# Side-chain edits to a minibinder against UPF0336 protein ART_2179

The target is the bacterial UPF0336 protein ART_2179, or possibly one domain of it.

Target sequence: MTINPELQGRSYALSDPYSVGRESVRDFAKAVKATNAAHFDVAAAQNMGHADLVAPPTYAIIVAQRADALLINDPESGIDFSRVVHAEQRFTHHRPIVAGDELLAELHVDTVRGMGGGAMITTRAEISTVDGVAVATTVSAILVRGEGQ

The site lies along a β-strand running through target V84 to H93, flanked by helices bearing V32, P57, T58 and I61. The binder is a minibinder of 92 residues.

Starting sequence: ERLFTVKVERDDDGDLTITFRINVPPDVDLQDIKDAAEEYQEDGEELSLTVNEDGKLTIDVEETDDGLRVTFVLVDKDGNDYSLPMWVYRPN

The binder's second strand pairs through backbone hydrogen bonds with target A87, Q89, F91 and H93, and its fifth strand pairs with target V84 and H86. All structures and binding effects here are model predictions, and experiments might show otherwise. Each design is made from the running best, initially the starting sequence, and compared with it. Edits always refer to binder residues.

## V28→I and L84→F

V28 lies in a loop without lasting target contact, while L84, on the fifth strand, rests against target T58, I61, Q89 and F91. The design ranks better and becomes the running best. F84 keeps the leucine's partners and adds target H86, whereas I28 only grazes target R145. The larger ring probably fills the space between strand and helix more completely, although the edits are not tested separately.

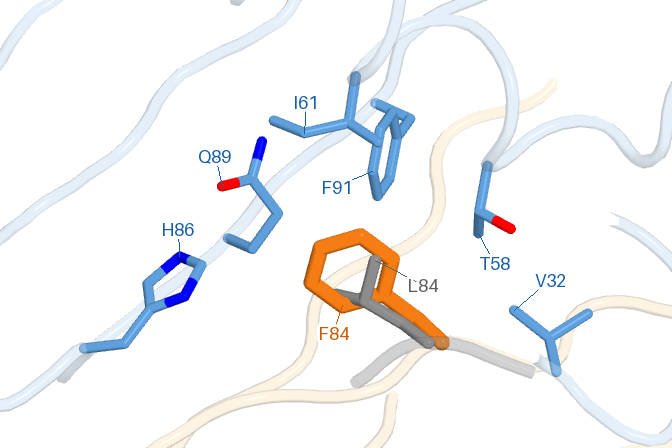
L84→F beside target T58, I61, H86, Q89 and F91, with the old side chain gray, the new one orange and target residues blue. Here and below, any dashes link polar atoms that lie close in one sampled model; the text follows the consensus of the predictions, so the two can differ.

## F20→W and D81→L

On the second strand, F20 contacts target T58 and F91. On the fifth, D81 lies against target A34 and hydrogen-bonds to H39 and the backbone of T35 and N36. Predicted binding is weaker, and neither edit is kept. W20 retains the phenylalanine's contacts, but L81 touches only target K33. A leucine side chain cannot form hydrogen bonds, which may explain the loss, though tryptophan's bulk could contribute.

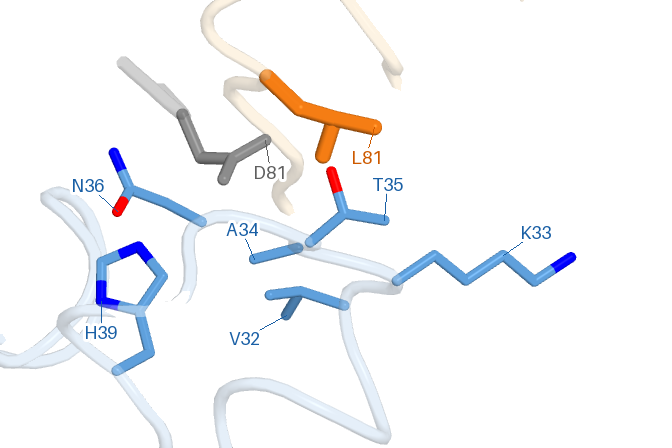
D81→L near target K33, A34, T35, N36 and H39.

## F20→S and F84→M

Both edits replace rings that meet target T58 and F91. The result is a predicted loss, so the running best stands. S20 keeps only its backbone pairing with target Q89, and M84 does not reach target I61 or H86. A small polar residue and a flexible chain likely cover this surface less well than the rings do.

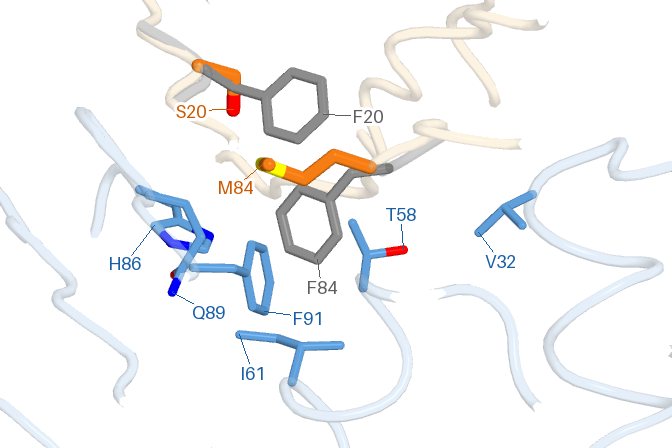
F20→S and F84→M with target T58, I61, H86, Q89 and F91.

## F84→N and W87→N

F84 spans the target's strand and helix, and nearby W87 meets target H86 through both side chain and backbone. This design is predicted to bind worse and is set aside. N84 touches only target T58 and F91, while N87 keeps just the backbone pairing. Reduced nonpolar packing at either position is a plausible cause.

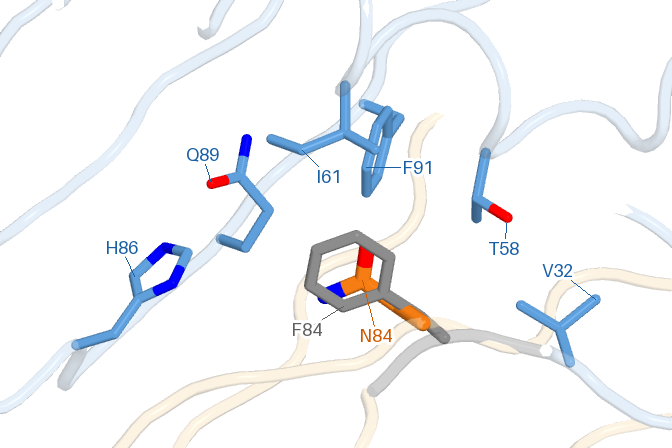
F84→N among target T58, I61, H86, Q89 and F91.

## I18→V and F20→N

These residues share a face of the second strand, I18 against target P57 and F91, and F20 against target T58 and F91. The design ranks worse, and both edits are dropped. The backbone hydrogen bonds survive, but neither shorter side chain packs against the target. Strand pairing apparently needs support from side chains long enough to reach the neighbouring surface.

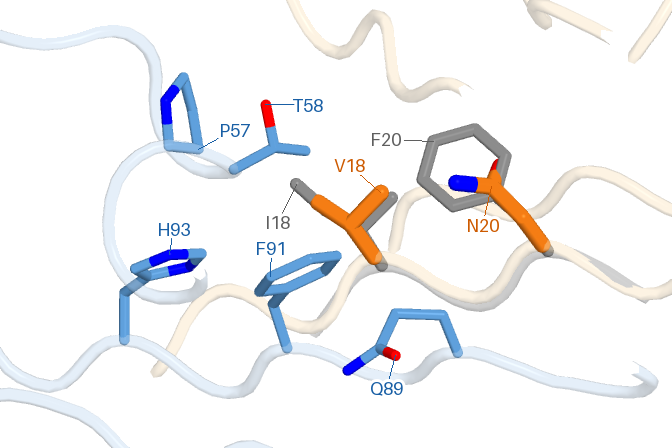
I18→V and F20→N beside target P57, T58, Q89 and F91.

## F20→R and Y82→H

F20 covers target T58 and F91, and Y82, on the fifth strand, leans on target P57. The predicted loss is large, leaving the running best unchanged. The binder cannot be placed reliably, so its new contacts are unknown. Burying arginine's charge beside target F91 could be costly, but the histidine may share responsibility.

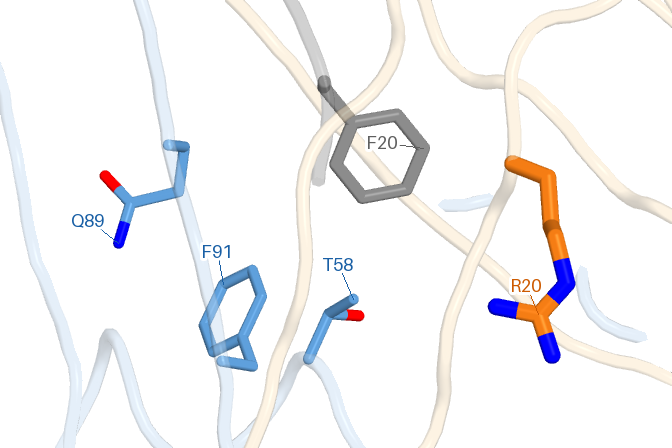
F20→R, overlaid on the earlier design's pose, with target T58, Q89 and F91.

## F20→V and P91→T

Here an edit to F20, the partner of target T58 and F91, accompanies one to P91, a loop residue that brushes target R145. The design is expected to be a weaker binder and is not kept. Binder T91 now contacts target R145 and Q149, hydrogen-bonding to the latter's backbone, but V20 loses the ring's packing. The new contacts near the chain end seem insufficient to compensate.

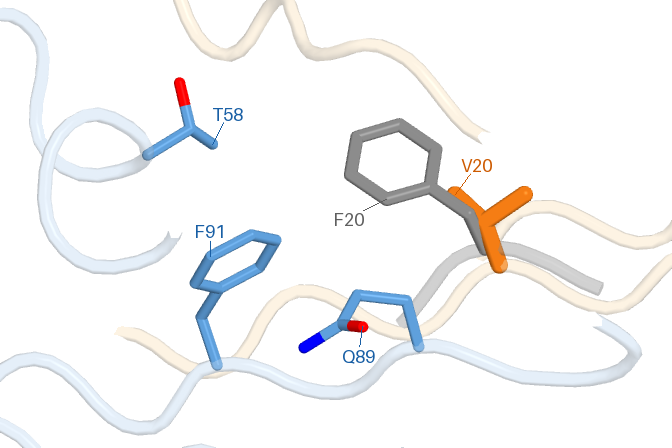
F20→V facing target T58, Q89 and F91.

## D15→E and M86→I

D15, on the second strand, touches and hydrogen-bonds to target H94; M86, on the fifth, lies across target H86 and E88. Predicted binding is weaker, so the edits are discarded. E15 keeps only the hydrogen bond, and I86 contacts only target H86. Binder W87 also loses its backbone pairing, and binder V88 its contact with target V85, suggesting that the branched isoleucine disturbs how this strand sits.

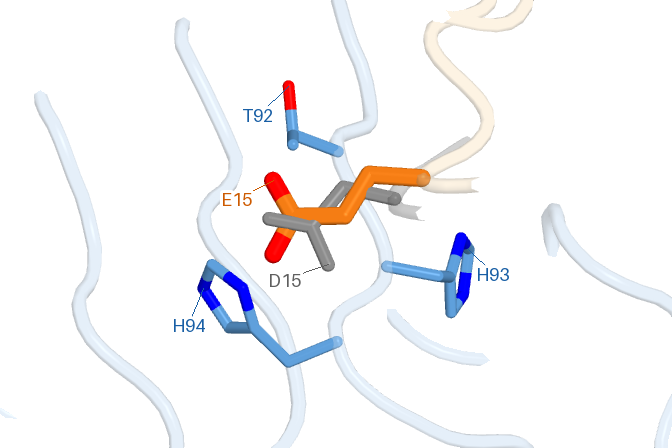
D15→E next to target T92, H93 and H94.

## P26→Y and N92→Q

Loop residue P26 has no persistent target contact, and the terminal N92 only skims target R83 and Q149. The pair brings a predicted gain and is carried into the running best. Neither new residue contacts the target steadily, and some interactions elsewhere disappear, including the hydrogen bond from binder D81 to target H39. The contacts do not explain this result.

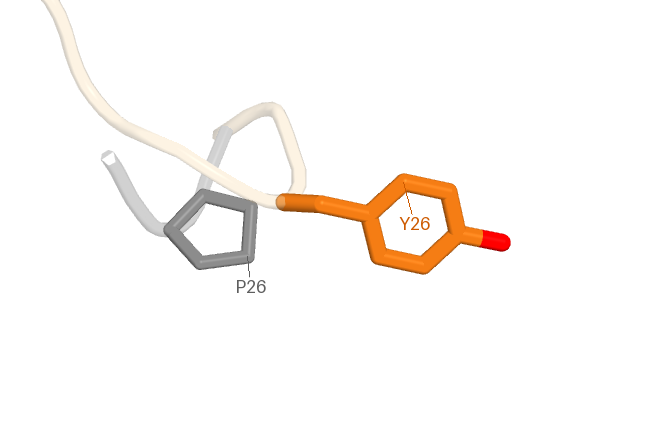
P26→Y with the binders superposed and no target residue close enough to draw.

## I18→L and G79→L

I18 rests on target P57 in the running best, while G79, on the fifth strand, lightly touches target N36. The design ranks worse and is not retained. L18 adds contact with target F91, and L79 remains marginal, so the interface offers no clear explanation. Leucine may fit poorly into a backbone conformation that glycine allows.

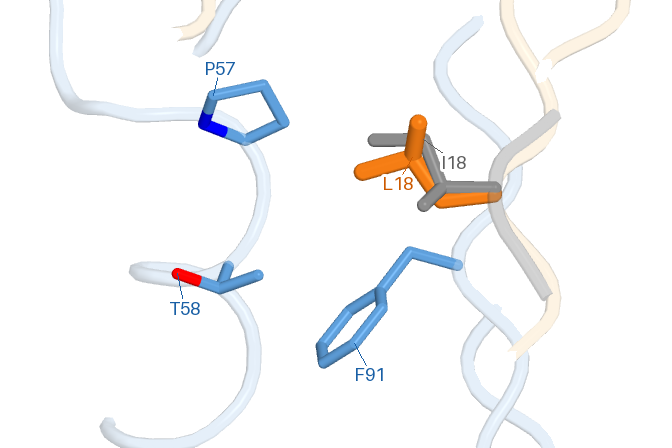
I18→L beside target P57, T58 and F91.

## D81→E and F84→A

D81 now sits against target A34, and F84 still contacts target T58, I61, H86, Q89 and F91. Predicted binding is far weaker, and the running best holds. E81 gains hydrogen bonds to target T35, but A84 reaches only target T58 and F91. Removing the ring probably leaves a gap that polar contacts at the edge cannot offset.

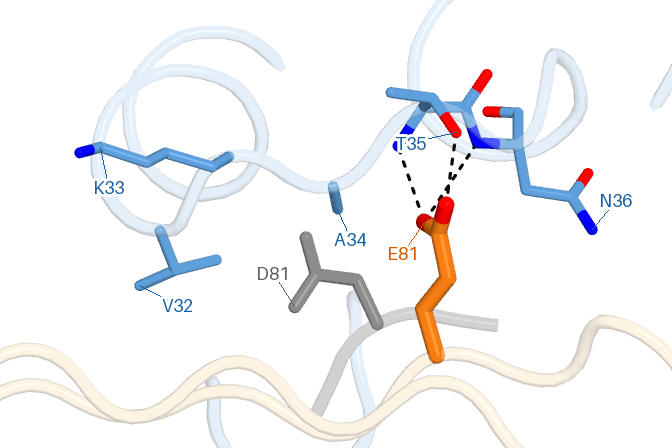
D81→E along target V32, K33, A34, T35 and N36.

## I28→V and Y89→H

I28 has come to rest against target V85 and R145. Y89, on the fifth strand, touches target S82 and V84, and its backbone hydrogen-bonds to target V84 and R145. The design ranks about the same and does not displace the running best. V28 merely grazes target R145, while H89 keeps the tyrosine's contacts and adds a hydrogen bond to the backbone of target F81. Both edits may be tolerated, or their effects may cancel.

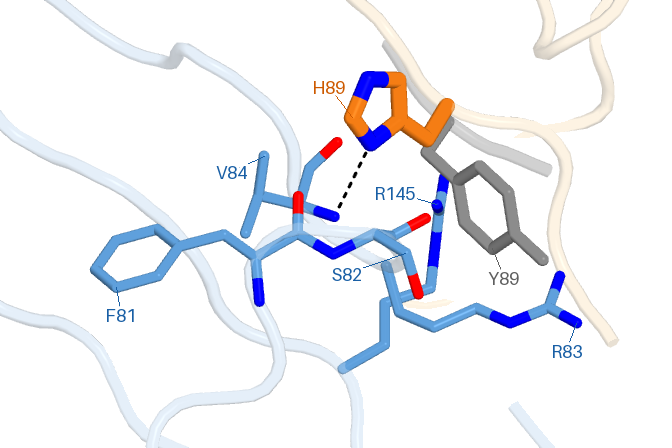
Y89→H with target F81, S82, V84 and R145.

## D15→Y and I22→F

D15 contacts target H93 and H94, while I22, further along the second strand, pairs with the backbone of target A87. The design is predicted to bind far worse, and neither edit is kept. Y15 still hydrogen-bonds to target H94 but leaves H93, and F22 keeps the pairing without adding packing. These modest changes hardly account for so large a loss, though the bulky rings may be difficult to accommodate.

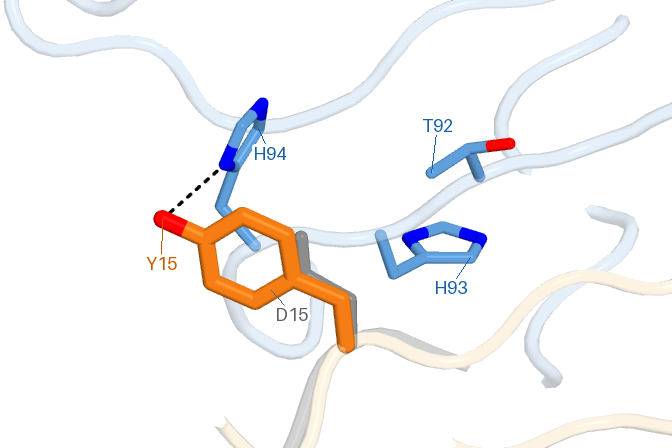
D15→Y near target T92, H93 and H94.

## P25→T and Y26→P

Neither loop residue has a stable target contact, and the second edit restores the starting proline. The design is expected to be a stronger binder and becomes the running best. P26 now lies against target M115 and L143, with T25 just reaching target L143. Because P26 made no such contacts when preceded by P25, the threonine may free the loop to settle on this nonpolar patch.

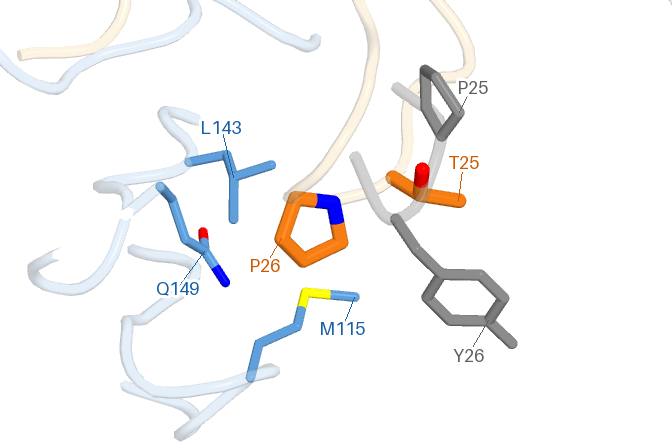
P25→T and Y26→P, with the binders superposed, near target M115, L143 and Q149.

## N80→H and F84→D

On the fifth strand, N80 brushes target N36, and F84 sits among target T58, I61, H86, Q89 and F91. A large predicted loss follows, and the edits are dropped. H80 has no steady contact, and D84 touches only target T58 and F91. Losing the ring while placing a charge in largely nonpolar surroundings is the likely cause.

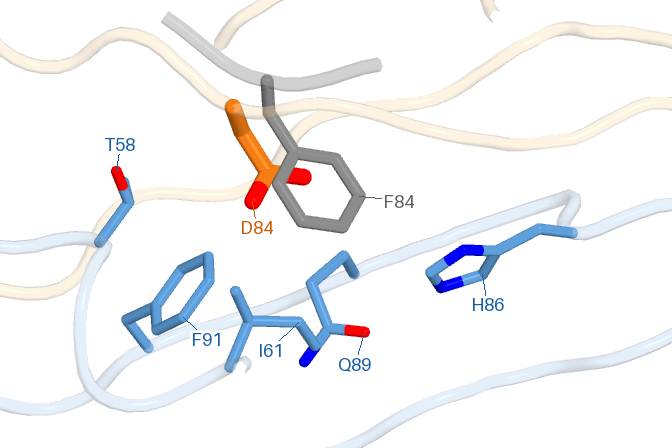
F84→D among target T58, I61, H86, Q89 and F91.

## What the target wants from a binder

The overall best design carries P25→T, V28→I, L84→F and N92→Q. It ranks far better than the start, and its interface is predicted with confidence.

Final sequence: ERLFTVKVERDDDGDLTITFRINVTPDIDLQDIKDAAEEYQEDGEELSLTVNEDGKLTIDVEETDDGLRVTFVLVDKDGNDYSFPMWVYRPQ

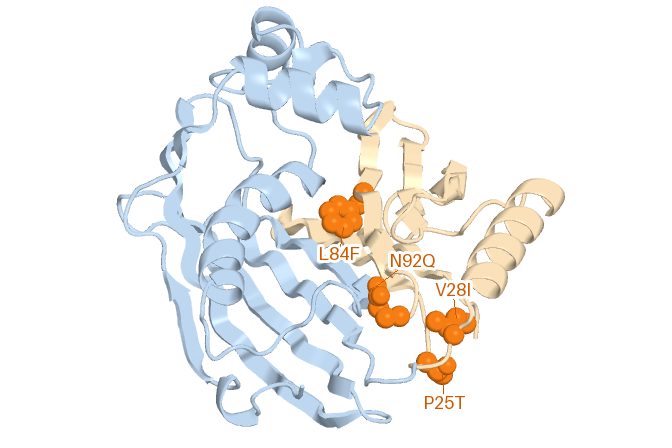
The final complex, with the target pale blue, the binder pale orange and side chains that differ from the start as orange spheres.

The predictions favor backbone pairing from the binder's second and fifth strands, supported by hydrophobic cover over target P57, T58, I61 and F91. Phenylalanine fares best at binder positions 20 and 84, alongside I18 and Y82. Around this core, the favored binder keeps short acidic side chains at 15 and 81, an unbranched methionine at 86, and a T25–P26 loop that reaches target M115 and L143. Binder R21 forms a salt bridge with target E88 but is never varied, and binder position 89 appears to accept tyrosine or histidine.

Because the edits come in pairs, these individual preferences remain inferences. The predictions most consistently disfavor small, polar or charged residues at binder positions 20 and 84, even when hydrogen bonds are gained at the periphery. They also disfavor the designs that add aromatic bulk to the second strand, with tryptophan at 20 or rings at 15 and 22 together.